Side-chain replacements in a minibinder against an Amphimedon queenslandica death domain-containing protein

The target is a death domain-containing protein from Amphimedon queenslandica.

Target sequence: MASSKQARMFPIILDISKLNEIIEILKQYNFSEAKWFEFGLKLGLIHPTLEAIDANHRGNTSHCLMECLSKWLSKAHHPTWQTLASALRKLEAKAVAENIEKTMVDPASQLLQHYSSRISGATLSEESVHLLHTEGLISEETLREVKSCGYTLTDDAMREIYTAVAYDHNKLKSFASILKSTGTVSIANDLMRDCEDIFEAENSTSGFGAHNESSIVAPII

Starting binder sequence: QKEEKDDEEEELLDEALEQAEYTLEELEEKLTELYKKIQDSEDGGDEEKVEKLEEEYRRLFILYFKMQRKYRKLMKELRKREERRRRRRR

The predicted pose of the binder on its target:
Amino acid sequence: MASSKQARMFPIILDISKLNEIIEILKQYNFSEAKWFEFGLKLGLIHPTLEAIDANHRGNTSHCLMECLSKWLSKAHHPTWQTLASALRKLEAKAVAENIEKTMVDPASQLLQHYSSRISGATLSEESVHLLHTEGLISEETLREVKSCGYTLTDDAMREIYTAVAYDHNKLKSFASILKSTGTVSIANDLMRDCEDIFEAENSTSGFGAHNESSIVAPII
Amino acid sequence: QKEEKDDEEEELLDEALEQAEYTLEELEEKLTELYKKIQDSEDGGDEEKVEKLEEEYRRLFILYFKMQRKYRKLMKELRKREERRRRRRR
Repeated sequence: MASSKQARMFPIILDISKLNEIIEILKQYNFSEAKWFEFGLKLGLIHPTLEAIDANHRGNTSHCLMECLSKWLSKAHHPTWQTLASALRKLEAKAVAENIEKTMVDPASQLLQHYSSRISGATLSEESVHLLHTEGLISEETLREVKSCGYTLTDDAMREIYTAVAYDHNKLKSFASILKSTGTVSIANDLMRDCEDIFEAENSTSGFGAHNESSIVAPII
Repeated sequence: QKEEKDDEEEELLDEALEQAEYTLEELEEKLTELYKKIQDSEDGGDEEKVEKLEEEYRRLFILYFKMQRKYRKLMKELRKREERRRRRRR
């Protein structure tokens, strides 16, 4: 993941600047480069384009995958992390798809990351740091790191919190409450409000209409 | 008679999916424009403008999330209806 300042603002539409990040995520999860052709099809590239890529690299699957993703990022209509994760699920690459869904797509994780530059590096009370661990937001190892760094929300702690809230959205409320008790009240209130909107959105999006968005002209999912 | 109702419901579902896709594309464009404005305002050091733009981005992002969830539910329903239709043709 990028630095805390970069993680604060995520582009929805991806471009070529994300190519190396995507490649590194795929490598971390042992994505089979031999599947690059089928992956390109699931991303929406057409068969003649993929055949040309194959011919250009003479079976070098790493180079084929790189060019395949490069063409997707530069030519596809609205390439997004969600589209990437969906294509990976269609290839049965569930582990890497889930990681992308939880870290790049999940609304609770993304919402928290929008606040990251205002939260990262904050000094918390000893009680609040222990609550982060007790509530399952950070591991015991990271608790020790935070304590050794003067009860400061380190980059490792923030990364674990982003992941934890993606797996359990109630943990976002827990984190906001912990922040509120530490004197970062304005940020905590904003985060709590947005968290409540997420829960209300989940309830209100069960039908076709948008109960929370009465002024919206177009129909809501 | 039952088959006619299923066909009509699938047509309404298809229309809802098309409208949701259009709305998602509009939101993606608006979010991308806001992202660029935020980056430009950060480079210019206008912290008040950045905060206002970030608030708007968060509001639209929440709406975008709602639309994505609804779209996935509609797609799931469409696949269910197609599977039921295939089973009946046997």

All structures, and the effect of every sequence change, are inferred from computational predictions rather than measured.

The first variant carries Q39F and L74F, and its predicted binding matches that of the parent, meaning the best design so far, here the starting binder. Position 39 in the binder's first helix and position 74 in its second make no lasting target contact before or after. The binder shifts and its E28 stops resting against target H78. Neither replacement is kept.

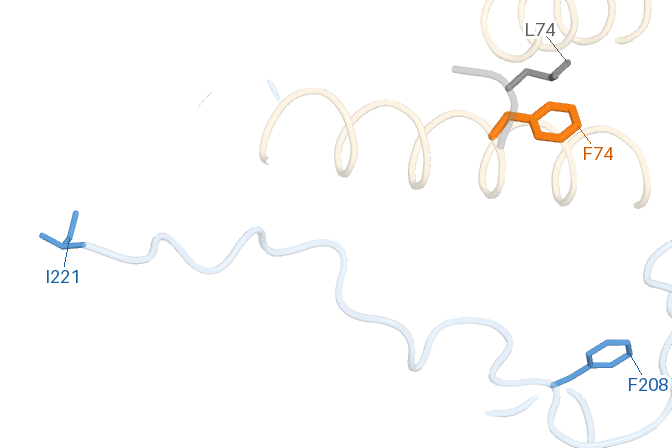
L74F with target F208 and I221, showing the old side chain in gray, the new one in orange and target residues in blue. The close-ups each come from a single predicted structure, whose polar contacts are dashed; some don't hold up in repeat predictions, and the text doesn't count them.

The binder with M67Q and R90Q is predicted to bind about as avidly as the parent, which is retained. Binder M67, in the second helix, lies against target I220, and glutamine gives up that contact, suggesting that it contributes little. Position 90, at the binder's tail, engages the target in neither form.

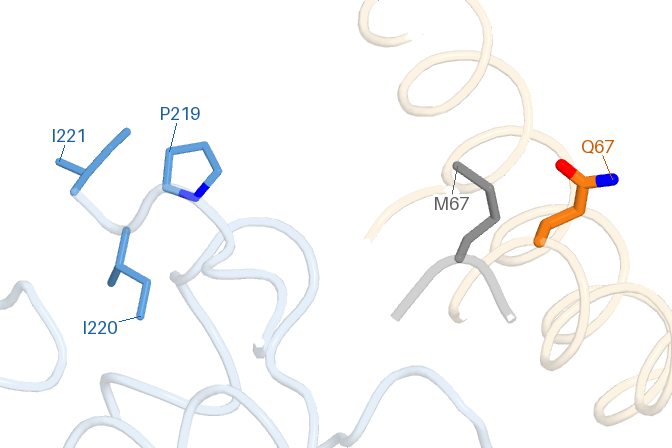
M67Q with target P219, I220 and I221.

Against the parent, the variant with E42A and R69E is modelled as weaker and is discarded. Binder E42 has no regular partner in the parent, whereas R69 forms a salt bridge with target E202. The variant cannot be placed reliably on the target. Repulsion between two glutamates is a plausible cause, although the replacements are not tested separately.

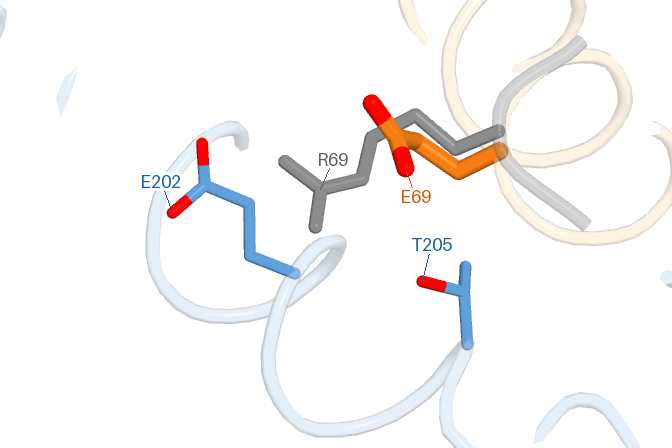
R69E, laid onto the parent's pose, with target E202 and T205.

The Y57R replacement compromises predicted affinity and is dropped. In the second helix, binder Y57 hydrogen-bonds to the backbone of target F10 and leans against target H114. With arginine, no well-defined binding arrangement emerges. A flexible, charged side chain presumably cannot stand in for a ring that offers both a flat packing face and a fixed hydroxyl.

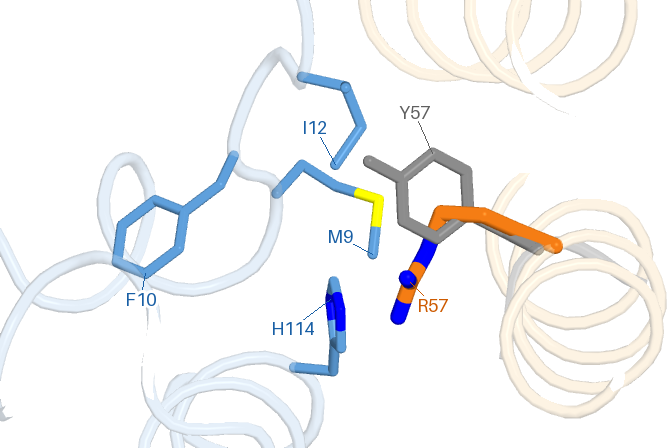
Y57R, laid onto the parent's pose, with target M9, F10, I12 and H114.

As a result of A20F, F61V and Y64F, computed affinity is lost, and the parent stays. Binder A20 makes no stable contact, but F61 and Y64 both meet target I12, and F61 also reaches target Q110. The variant's placement is uncertain. Valine may leave this patch underfilled, although the missing hydroxyl at 64 or the added bulk at 20 could also matter.

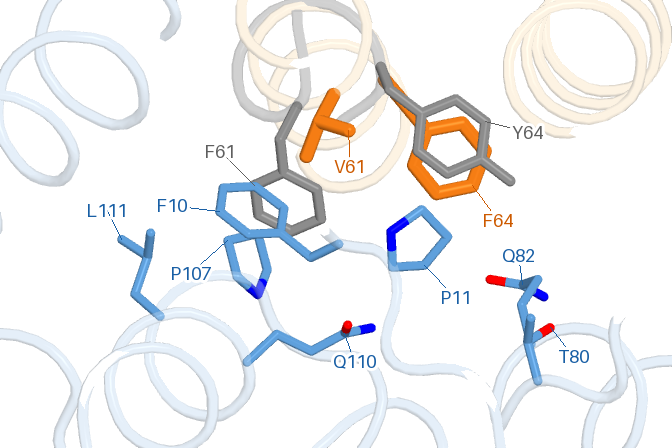
F61V and Y64F with target F10, P11, Q82, P107, Q110 and L111.

One would expect the variant with Q19I and K70E to bind about as tightly as the parent. The binder moves, but neither position holds a target contact before or after, consistent with their tolerating such different chemistry. Neither change is carried forward.

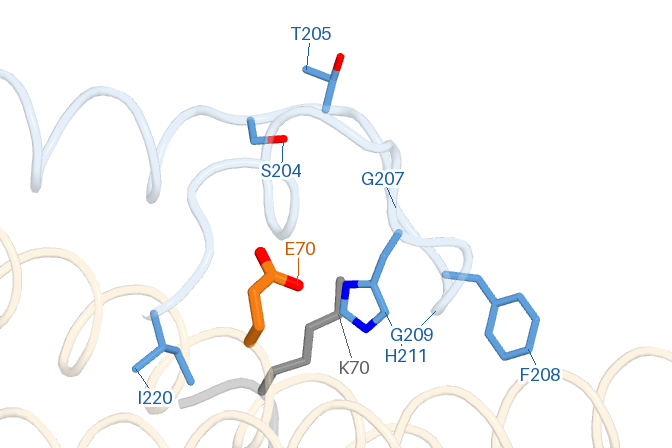
K70E with target S204, T205, F208, H211 and I220.

The replacement set Y35K and R69H underperforms the parent in predicted binding and is rejected. Binder Y35, in the first helix, covers target M9, F10 and P11, a nonpolar stretch that should suit a ring better than lysine. Histidine, being mostly neutral, is also unlikely to preserve the salt bridge from binder R69 to target E202. No dependable complex is obtained, and either change could be responsible.

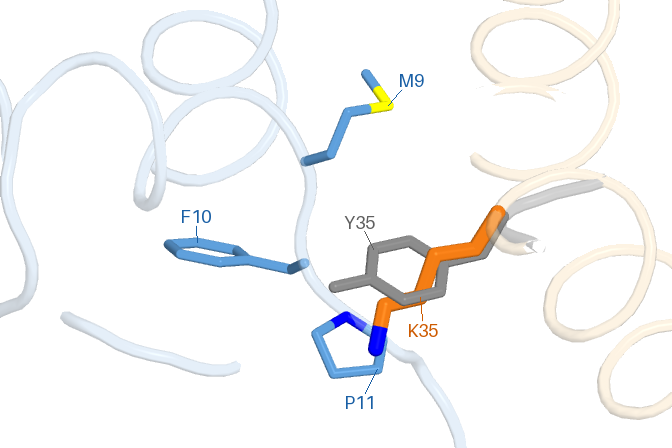
Y35K, laid onto the parent's pose, with target M9, F10 and P11.

The binder with A20F and M67L is expected to bind about as avidly as the parent, and is not kept. Leucine, like glutamine earlier, loses the contact with target I220, while binder F20 finds no partner. The tolerance of A20F here points to F61V or Y64F as the likelier source of the earlier loss.

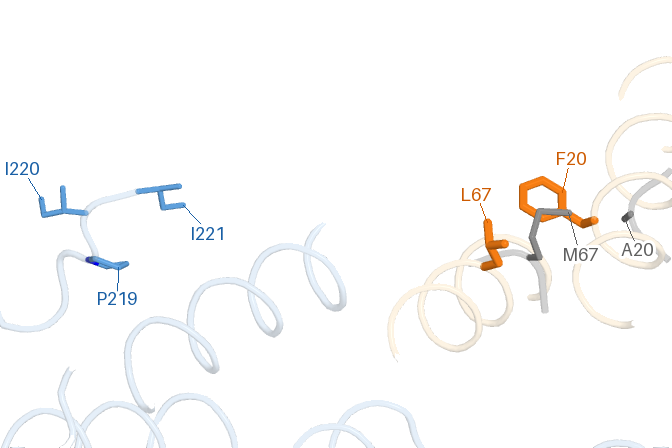
M67L and A20F with target P219, I220 and I221.

Compared with the parent, T32A gives stronger predicted binding, and this variant becomes the parent. In the first helix, binder T32 only grazes target I13, whereas alanine settles against it as the binder shifts. A smaller side chain without a hydroxyl probably lets the helix fit this hydrophobic residue more closely.

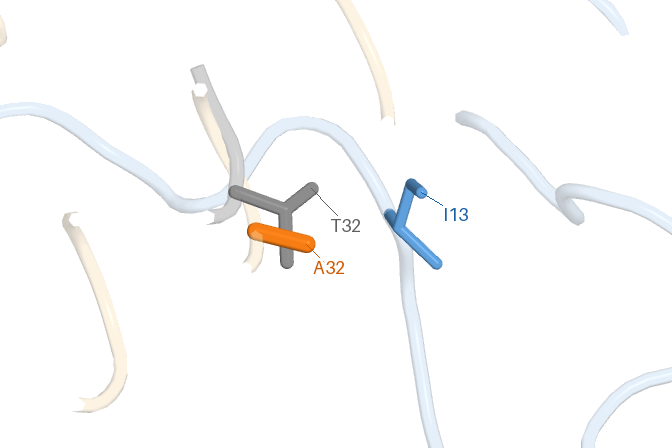
T32A with target I13.

Together, F65L, Q68I and Y71W greatly boost predicted affinity, and all three are carried forward. Binder F65 contacts target I12, V105 and P107, while leucine in the repositioned binder sits among target P107, Q110, L111 and I198. Binder Q68 only brushes target Q82 and V105, while isoleucine packs against target V105 and P107. Tryptophan at 71 reaches target Q82 and E101, where tyrosine had no lasting contact. The second helix thus appears to gain a longer, better-fitting nonpolar face, although no single replacement can be credited. Polar contacts also rearrange: binder E29 and E54 gain links to target H77 and R8, while binder E28 and Y57 lose their hydrogen bonds.

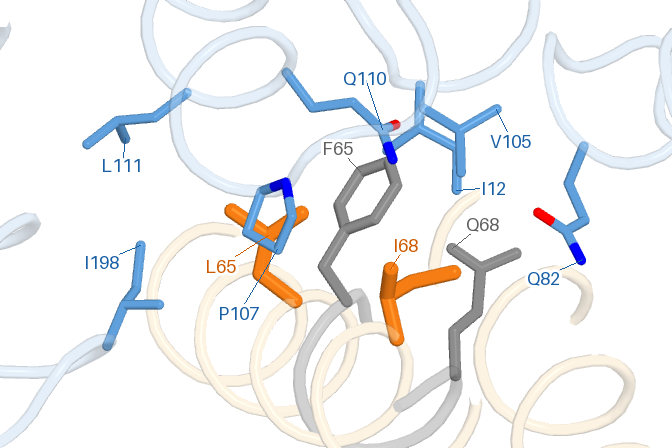
F65L and Q68I with target I12, Q82, V105, P107, Q110, L111 and I198.

With R69Q, modelled affinity is essentially neither gained nor lost, and arginine stays. In this parent, binder R69 lies against target P107 and F199 and hydrogen-bonds to the backbone of target I198. Glutamine retains only the F199 contact, suggesting that neither the charge nor the hydrogen bond is essential here.

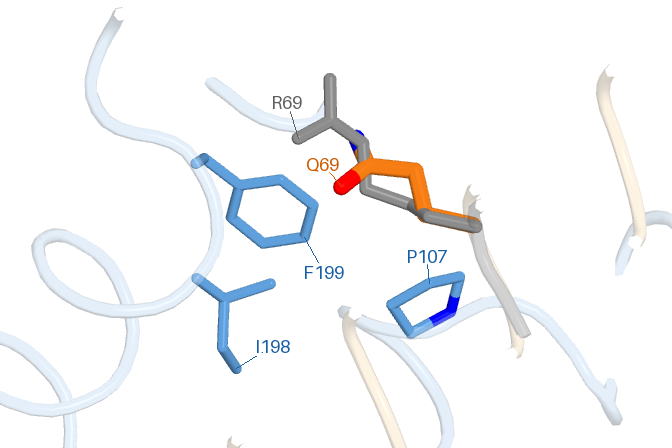
R69Q with target P107, I198 and F199.

One would expect the variant with Y35R, R58E and R79Q to bind more weakly than the parent, and it is set aside. Binder position 35 still touches target P11. R58E trades a like-charge approach to target R193 for a hydrogen bond to target H114, and R79Q removes a like-charge approach to target R89. These seemingly favorable changes do not explain the result. The cost may lie in the missing ring at 35 or in the binder's shift, in which its E54 loses target R8 and its I62 loses target D197.

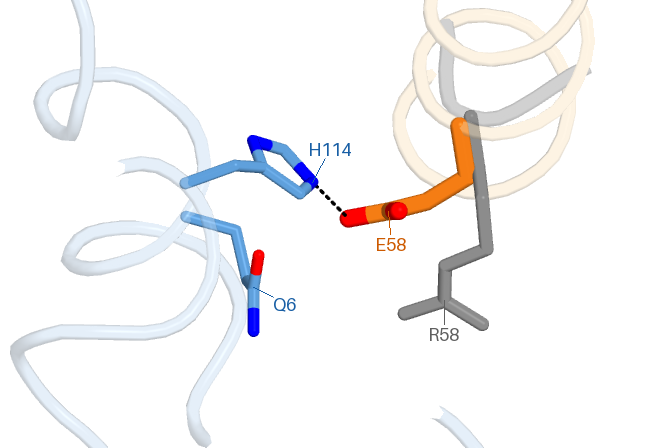
R58E, with the parent laid onto the variant's pose, and target Q6 and H114.

The replacement set E28V and M75N outperforms the parent in predicted binding and is adopted. Binder E28 touches only target I12, while valine also meets target H78 and T80, a site that may prefer a compact, uncharged group. Asparagine at 75 rests against target R89, where methionine had no partner. As the binder shifts, its E21, L24 and Y35 gain contacts with target S86, Q82 and M9, respectively. The share due to each replacement is unresolved.

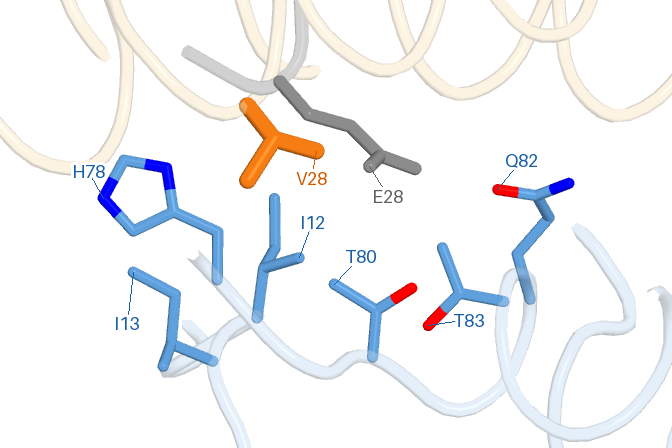
E28V with target I12, I13, H78, T80, Q82 and T83.

The binder with E54L and R79D is predicted to bind more avidly than the parent and takes its place. Leucine at 54 keeps the contact with target M9 and adds packing against target R8, which also gains a salt bridge from binder E47. Near the other end of the second helix, binder R79 pairs with target E98 but sits close to target R89. Aspartate reverses this pattern, bridging to target R89 and K94 while lying near E98, plausibly a better balance of charges.

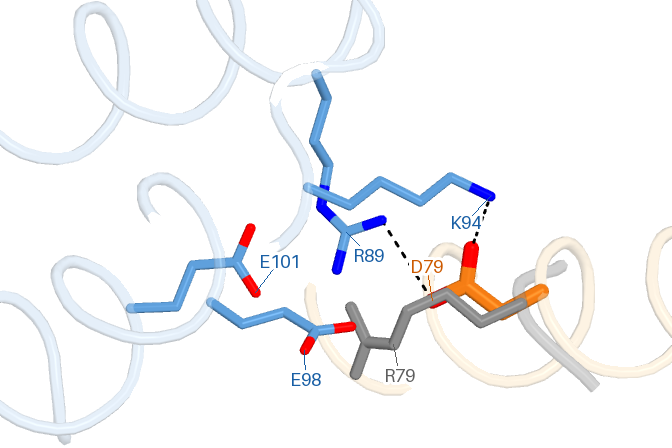
R79D with target R89, K94, E98 and E101.

Against the parent, the variant with I38T, K49E and L54E is computed to be roughly equivalent and is not adopted. Threonine at 38 loses target M9, position 49 remains unengaged, and the restored glutamate at 54 only skims target R8, which loses its bridge to binder E47. Since position 54 reverts without evident cost, R79D probably accounts for more of the preceding gain, although no variant isolates it.

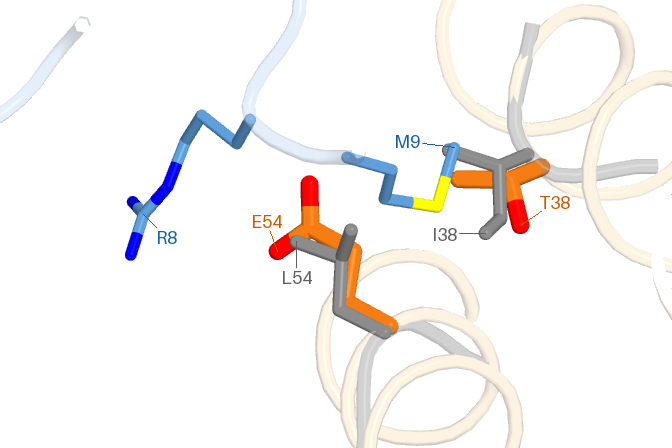
L54E and I38T with target R8 and M9.

The A16Q and E29D replacements leave predicted affinity about unchanged, and the parent stands. Binder position 16 has no lasting contact in either form. Aspartate at 29 preserves the hydrogen bonds to target H77 and H78, so either acid seems long enough. A salt bridge between binder E82 and target K94 disappears without apparent penalty.

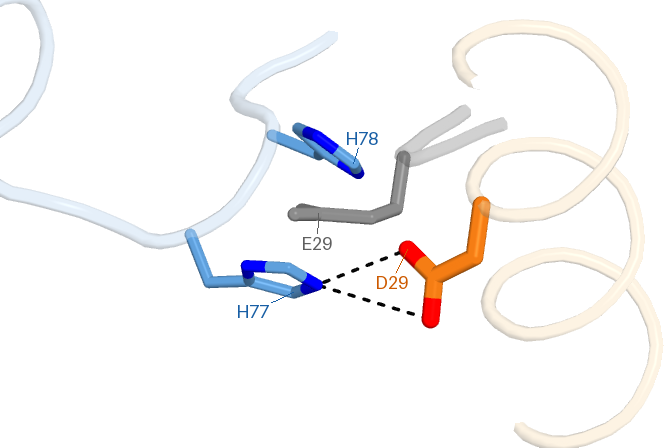
E29D with target H77 and H78.

As a result of R69K, computed affinity is neither appreciably gained nor lost, and arginine is retained. Lysine keeps the contacts with target P107, F199 and the I198 backbone and adds a salt bridge to target E202, while binder I62 loses target D197. An added ion pair does not necessarily improve a design.

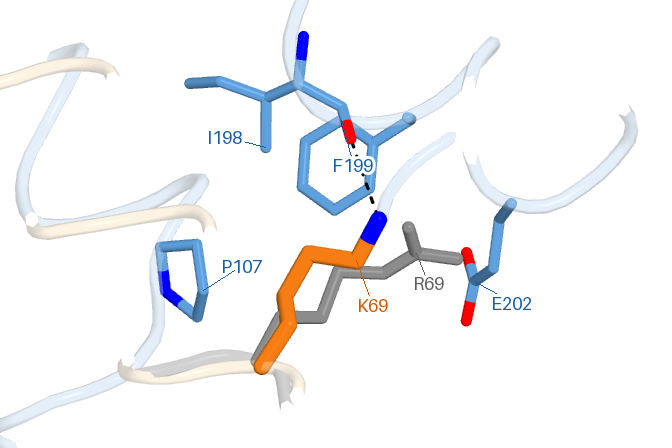
R69K with target P107, I198, F199 and E202.

The best design overall carries E28V, T32A, E54L, F65L, Q68I, Y71W, M75N and R79D. Its interface is modelled with confidence, and its predicted binding is far better than that of the starting binder.

Final binder sequence: QKEEKDDEEEELLDEALEQAEYTLEELVEKLAELYKKIQDSEDGGDEEKVEKLLEEYRRLFILYLKMIRKWRKLNKELDKREERRRRRRR

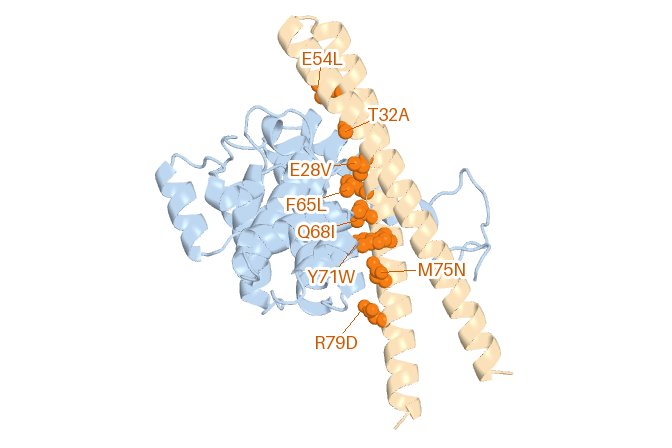
The final complex, with the target in pale blue, the binder in pale orange and the side chains that differ from the start as orange spheres.

The predictions favor a binder with an extended nonpolar face on its second helix. The largest gain comes jointly from L65, I68 and W71, with the aliphatic side chains at target V105, P107, L111 and I198 and the large ring at target Q82 and E101. On the first helix, they favor a small residue at 32 against target I13 and, together with N75 on the second helix, a compact hydrophobic residue at 28. Aromatic residues are best retained at binder position 57, and probably at 35 and 61, along target M9 to I12 and H114. An acid at binder position 79 appears to suit target R89 and K94, and either acid serves at 29. Binder positions 38, 54 and 67 seem permissive, and 69 accepts arginine, lysine or glutamine. The predictions argue against Y57R and, less certainly because they occur only in combinations, against basic residues at 35, R58E, F61V, Y64F, and glutamate or histidine at 69.